The target is shikimate dehydrogenase (NADP(+)) from Bacillaceae.

Target sequence: MLRLGLIGHPVGHSLSPWIHERLMEHEGLEGTYELFDIDPDTFDHQIHELKDKGLDGFNITVPYKEKIIPYLDEVDSSARELGAVNTVKNTARGWVGYNTDGIGFAVSVRNRYPELFYNEQRVLIIGSGGASRGIYHALLEAGLSKIDIANRTIEKAEEVIKSASTNSESKALSLDKAVEQLNDYGLIVQTTVVGMSPNDHTAIIPLYNLKEGTVVSDIVYRPLETRFLQEAKNRGAKLHFGHEMLLQQAVYAFHIWTDTNPDASLLLEGFEKKLKGV

Starting minibinder sequence: MNALDFFFALIEFAKILSRQGKKKTLDDSTYKKLKKFIKILTKNGAPDKYLKRQIKRKVPGLSDEKIKELFEDQ

Modelled complex:
Amino acid sequence: MLRLGLIGHPVGHSLSPWIHERLMEHEGLEGTYELFDIDPDTFDHQIHELKDKGLDGFNITVPYKEKIIPYLDEVDSSARELGAVNTVKNTARGWVGYNTDGIGFAVSVRNRYPELFYNEQRVLIIGSGGASRGIYHALLEAGLSKIDIANRTIEKAEEVIKSASTNSESKALSLDKAVEQLNDYGLIVQTTVVGMSPNDHTAIIPLYNLKEGTVVSDIVYRPLETRFLQEAKNRGAKLHFGHEMLLQQAVYAFHIWTDTNPDASLLLEGFEKKLKGV
Amino acid sequence: MNALDFFFALIEFAKILSRQGKKKTLDDSTYKKLKKFIKILTKNGAPDKYLKRQIKRKVPGLSDEKIKELFEDQ
């Protein structure tokens, strides 16, 4: 019996239980995926209680991806450079931390648009938070080296670039500069919360310089088709949606716990219906 | 091979290369590991040019002839 969970604050609206229950069904595994809403004021106490429950593994969401790290026995290289953990496996050596977000993104976009990697396209990442850092590292590991990062505060974009030990082909940009050269990119990735419900009428940048055929991705998945993606579609872009990343990061976490390798595409249609309320 | 397995092979390939630095030669263990991952990746659709580009970037001291050998024998 596989015992899994999610810690965060809040967690009540998480789709992770739905995803992992479906993955367990597809793999013929019995188990549970439980939500643990942990109050920041009692975090230390509640983590100690969590250890006593003997979970096989769990995910971590906001605000605890960094705060969990001192409680881990080991941190995998996937999370070490990022300084954030979204997945813990309980092993004979104790709790081992991982990060599946960046690799989940890279797998999902490569699966849909492999030519971005094979005929190395320039990439723009918008935003400089944990998601941006994870995506930046994963795309570099997958062999893309021409990756610019745009942010309202340019120094934060510089910090993301410096966090990787690789090449100097990346530039930190203001949002205005990114807009001016938008037609240079084959992939544009929105990683901020801008456009997430209930503020779903906004987009992070205007797309008047967008080149037709550019792949445009937004990690926001509520709504599925954000205003940013609507504008991109109207200008002839190819789209990549945030729920694809969310599924793939979950499949990677499931693989870490179970050594199985389910096909995320089997869940995609059902997950889209779940997101739309149907 | 599904998308996640393919990506793990790609990540391991990249990690092995990153450890080599400016070396002009590969020891036998590294050579065998790289050939294994190249075989997996090419059988699953990765073009040779894509993988060769990664090798040239990460191990700039390795000759074109030695790079070509990594793609032979399978």

All structures and effects reported here are computed predictions, not measurements.

## Candidate 1: positions 6 and 57

Changing the binder's F to W at position 6 and R to V at position 57 gives a predicted loss. In helix 1, F6 rests against target R110, while the larger tryptophan also reaches V107 and F117 and hydrogen bonds to Y118. In helix 3, valine gives up the salt bridge from R57 to target E120. That cost may outweigh the added packing, though neither mutation is tested alone.

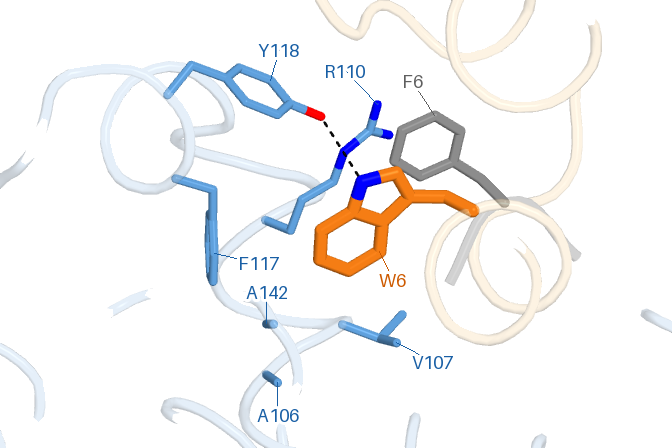
F to W at position 6, with the old side chain gray, the new one orange, and target residues including V107, R110, F117 and Y118 blue. The close-ups each come from a single predicted structure, whose polar contacts are dashed; some don't hold up in repeat predictions, and the text doesn't count them.

## Candidate 2: positions 2 and 8

With N to D at position 2 and F to D at position 8, predicted binding is reduced. Binder residue 2, in the opening loop, loses its hydrogen bonds to target N261. In helix 1, F8 lies against target Y252 and H255; aspartate hydrogen bonds to both but keeps its packing only with H255. Polar bonds may be a poor exchange for covering these rings.

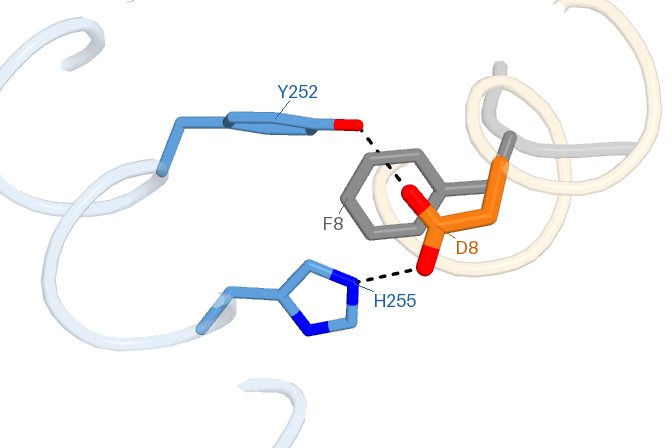
F to D at position 8, beside target Y252 and H255.

## Candidate 3: position 8

A candidate carrying only F to E at position 8 is predicted to bind worse. Glutamate still lies against target Y252 and H255 and adds a hydrogen bond to H255. Since the contacts survive, the likely problem is chemistry: partly burying a charge costs more than burying a nonpolar side chain.

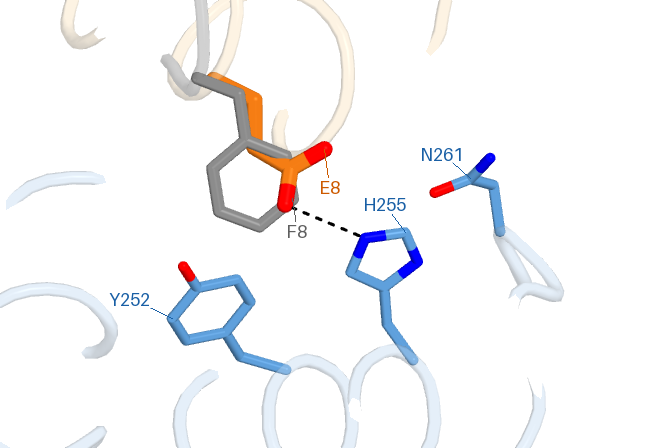
F to E at position 8, with target Y252, H255 and N261.

## Candidate 4: positions 7 and 45

F to E at position 7, together with G to F at position 45, brings a large predicted loss. The binder's F7, in helix 1, nestles among target I103, A106, V107, R110 and A142. Glutamate forms a salt bridge with R110 but otherwise holds only V107. Binder loop position 45 just grazes target Y118 before and after, so vacating the mostly hydrophobic pocket is the more plausible cause.

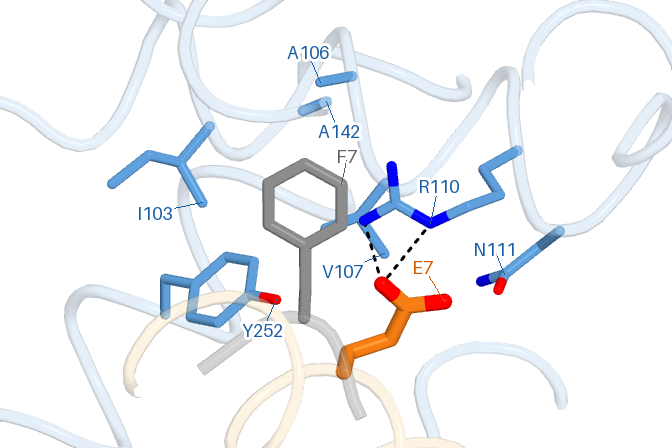
F to E at position 7, among target I103, A106, V107, R110 and A142.

## Candidate 5: positions 7 and 57

Pairing F to I at position 7 with R to G at position 57 greatly reduces predicted binding. The binder cannot be placed reliably, so its new contacts are unknown. Isoleucine is hydrophobic but may not fill the space the ring occupied. Glycine, meanwhile, removes the charge that paired with target E120 and could loosen helix 3.

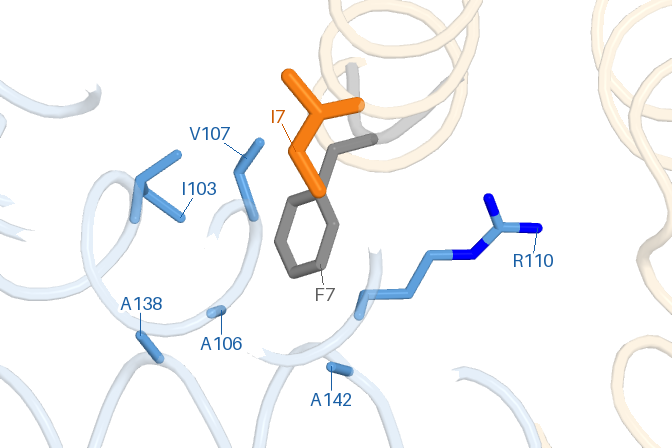
F to I at position 7, with target I103, A106, V107, R110, A138 and A142.

## Candidate 6: position 54

Q to L at position 54 leaves predicted binding essentially unchanged. The glutamine in binder helix 3 rests against target G143, which leucine only brushes, suggesting that this contact contributes little. The starting sequence remains the best design so far.

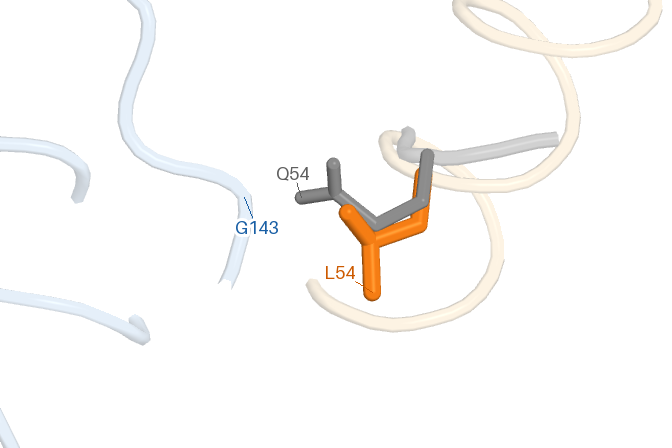
Q to L at position 54, near target G143.

## Candidate 7: position 5

After D to Q at position 5, the binder is predicted to bind more tightly. In helix 1, D5 hydrogen bonds to target N261, whereas glutamine lies against that residue. Elsewhere, binder N2 gains a hydrogen bond to the backbone of target P262, and binder K49 loses one to target N119. A longer, neutral side chain may settle more easily against the target loop around N261. This becomes the best design so far, and Q5 is carried forward.

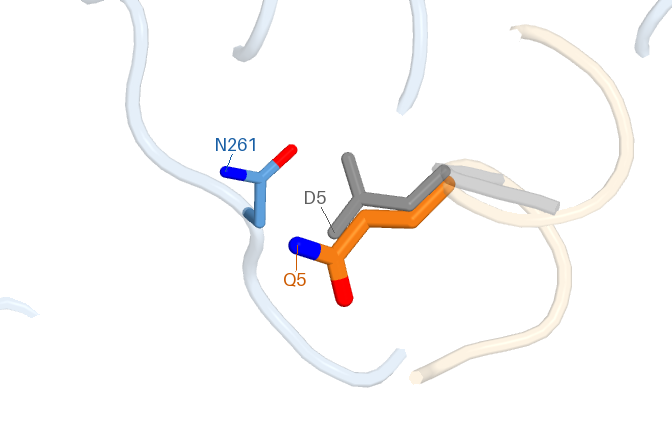
D to Q at position 5, beside target N261.

## Candidate 8: positions 11 and 46

I to H at position 11 and A to F at position 46 together cause a large predicted loss. Beforehand, binder I11 in helix 1 lightly touches target E141, and binder A46 in a loop skims target Y118. No dependable arrangement emerges for the new complex. Those faint contacts do not explain the result, although either site might lack room for a ring.

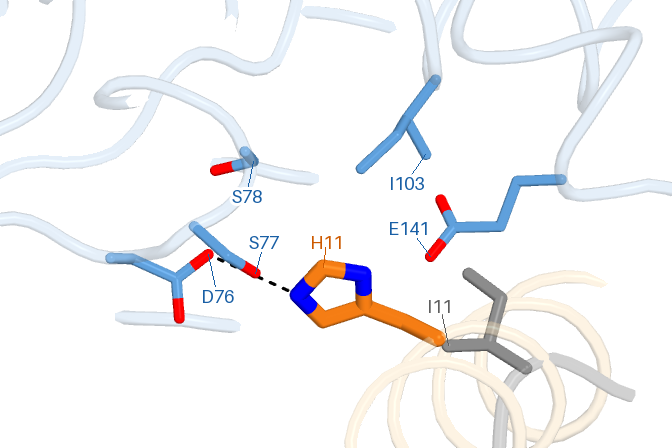
I to H at position 11, with target D76, S77, S78, I103 and E141.

## Candidate 9: positions 46 and 53

With A to W at position 46 and R to Q at position 53, the candidate is predicted to bind far more weakly. R53, in binder helix 3, forms a salt bridge with target E120 and hydrogen bonds to the backbone of target F117. Glutamine lacks the charge, and tryptophan may crowd the binder loop facing target Y118. The new placement is too uncertain to check either idea.

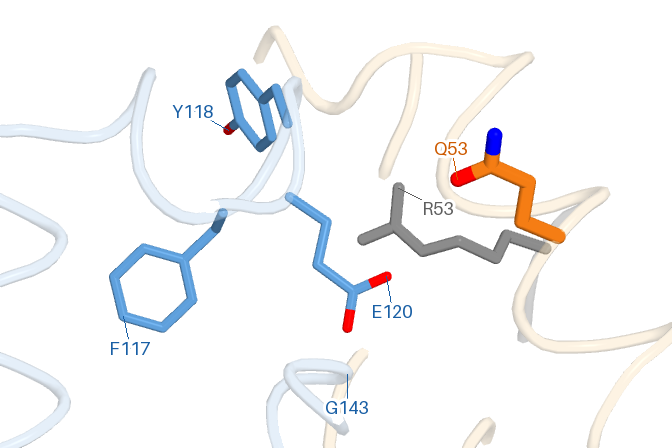
R to Q at position 53, overlaid on the earlier design's pose, with target F117, Y118, E120 and G143.

## Candidate 10: positions 2 and 4

Combining N to D at position 2 with L to S at position 4 sharply reduces predicted binding. Binder residue 2 loses its hydrogen bonds to the backbone of target N261 and P262. In helix 1, L4 sits against target V251 and Y252, but the small, polar serine makes only glancing contacts. Both changes plausibly loosen the binder's N-terminal end, and binder F7 also loses its packing with target R110.

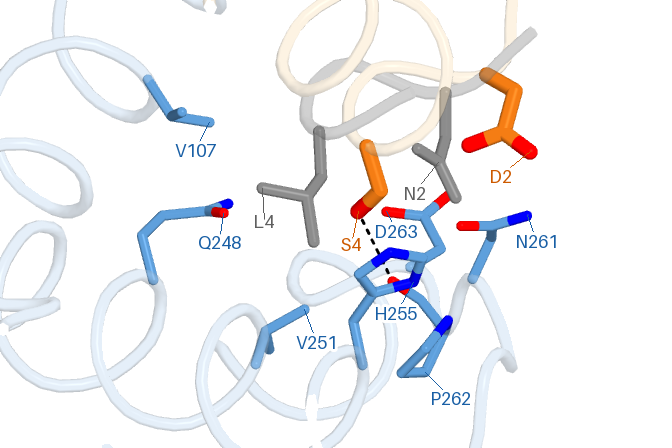
L to S at position 4 and N to D at position 2, near target V251, H255, N261 and P262.

## Candidate 11: position 28

D to P at position 28 makes no appreciable difference to predicted binding. Neither residue, in binder helix 2, has a lasting contact with the target, which probably explains the tolerance. Proline can disrupt helices, so this need not mean it is harmless to folding.

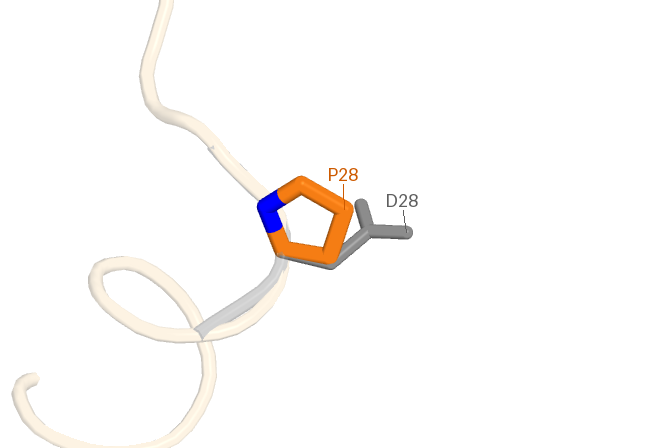
D to P at position 28, with no target residue near enough to draw.

## Candidate 12: positions 8 and 46

F to L at position 8 plus A to I at position 46 yields a predicted loss. Leucine preserves the phenylalanine's contacts with target Y252 and H255, and isoleucine meets target Y118 more fully than alanine does. However, packing is lost between binder L10 and target A142, and between binder R53 and target E120. Extra bulk in the loop may shift the binder, but the two effects cannot be separated.

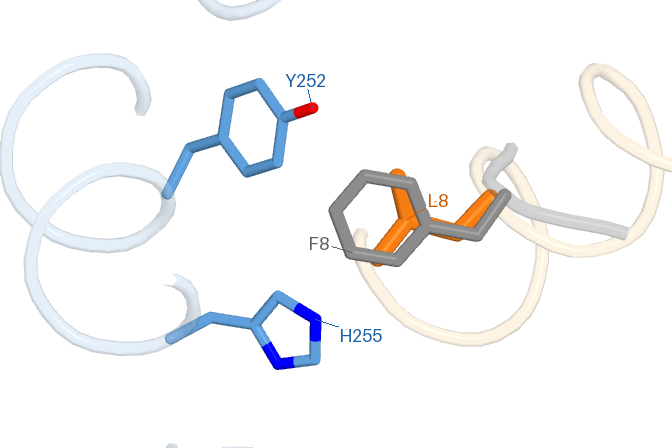
F to L at position 8, beside target Y252 and H255.

## Candidate 13: positions 7 and 47

A binder with F to M at position 7 and P to S at position 47 is predicted to bind much worse. It gives up the ring seated near target I103 and V107, along with the loop proline that leans on target Y118. No trustworthy complex is obtained. Flexible methionine may fit the pocket less well, and serine may make the loop less rigid.

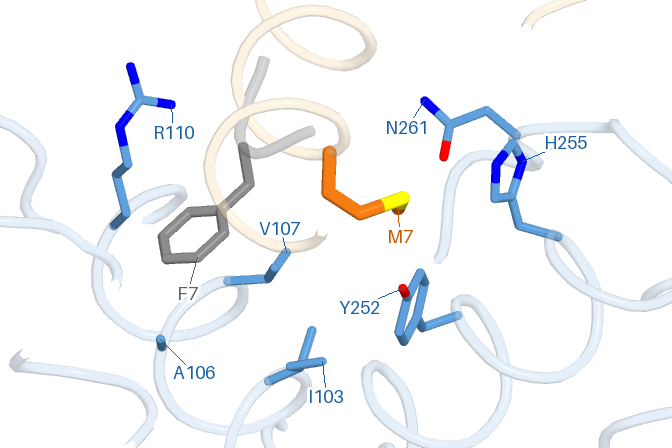
F to M at position 7, with target residues including I103, A106, V107 and R110.

## Candidate 14: position 3

A to Y at position 3 reduces predicted binding. The alanine at the start of binder helix 1 touches target N111; tyrosine keeps that contact and adds a hydrogen bond. Binder N2, however, loses its bond to the backbone of target P262, so the bulky ring may nudge the end of the helix out of place.

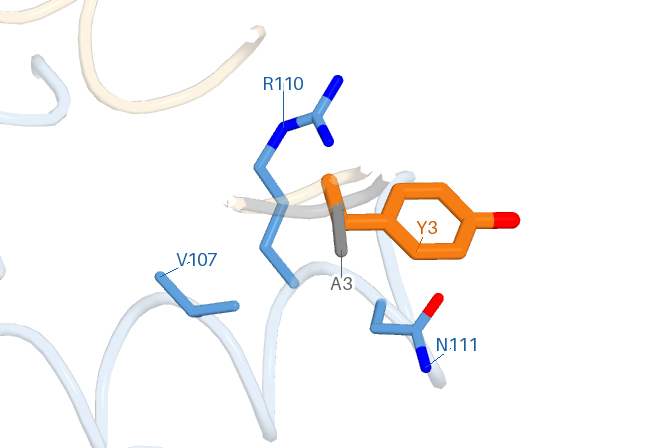
A to Y at position 3, near target V107, R110 and N111.

## Candidate 15: positions 8 and 53

When F to L at position 8 accompanies R to L at position 53, predicted binding stays about the same. Binder L8 again covers target Y252 and H255. Binder L53 remains against target E120 but loses the salt bridge and the hydrogen bond to the backbone of target F117. Either those polar bonds are dispensable or L8 offsets their loss. Neither mutation is kept.

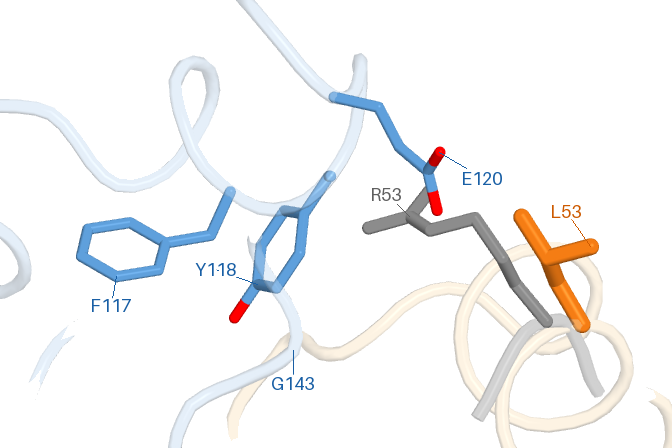
R to L at position 53, with target F117, Y118, E120 and G143.

## Candidate 16: positions 3 and 8

A to P at position 3 with F to L at position 8 produces a predicted gain. Proline retains the contact with target N111, leucine retains those with target Y252 and H255, and binder K49 recovers its hydrogen bond to target N119. Proline often suits the first turn of a helix and may steady this one, but neither mutation is tested alone and the contacts change little. Both join Q5 in the best design so far.

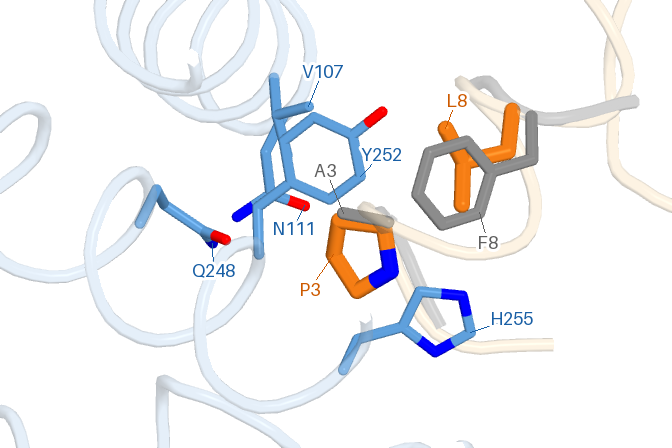
A to P at position 3 and F to L at position 8, near target V107, N111, Y252 and H255.

## Candidate 17: positions 54 and 73

Following Q to I at position 54 and D to G at position 73, predicted binding is effectively unchanged. Isoleucine rests against target G143 as glutamine does, and position 73, in the binder's tail, has no persistent target contact either way. Binder R57 picks up a contact with target S145, without evident benefit. The mutations are not carried forward.

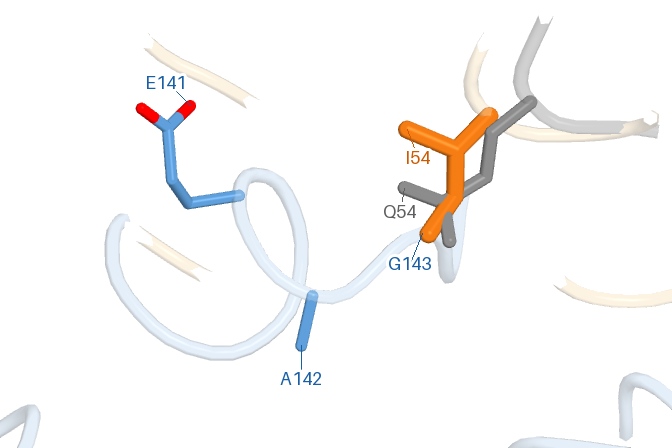
Q to I at position 54, beside target E141, A142 and G143.

## The final design

The best design overall is candidate 16: MNPLQFFLALIEFAKILSRQGKKKTLDDSTYKKLKKFIKILTKNGAPDKYLKRQIKRKVPGLSDEKIKELFEDQ

It carries A to P at position 3, D to Q at position 5 and F to L at position 8. It is predicted to bind far better than the starting design, with a confidently modelled interface.

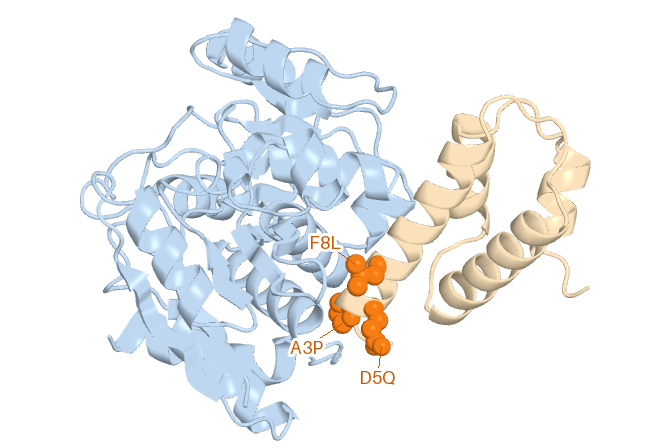
The whole final complex, with the target pale blue, the binder pale orange and side chains that differ from the start as orange spheres.

## What the predictions favor

The predictions favor a hydrophobic face on binder helix 1. F7 fills the pocket formed by target I103, A106, V107, R110 and A142, and L4 covers target V251, Y252 and H255. Every candidate replacing either shows a large predicted loss, though always with a second mutation. Position 8 suits a nonpolar side chain, leucine or phenylalanine, against target Y252 and H255. Neutral glutamine is favored over aspartate at position 5, and compact proline or alanine over tyrosine at position 3.

Around this face, the best design keeps N2 bonded to the backbone of target N261, P47 and Y50 against target Y118, and R53 and R57 paired with target E120. These contacts are not tested individually, and leucine is tolerated at position 53 alongside L8. The changes tried at binder positions 28, 54 and 73 make little difference.

The predictions argue against acidic residues at binder positions 7 and 8 and, less directly, against enlarging A46. They also caution against trading a good fit for extra polar bonds, since several candidates gain a hydrogen bond or salt bridge and are still predicted to bind worse.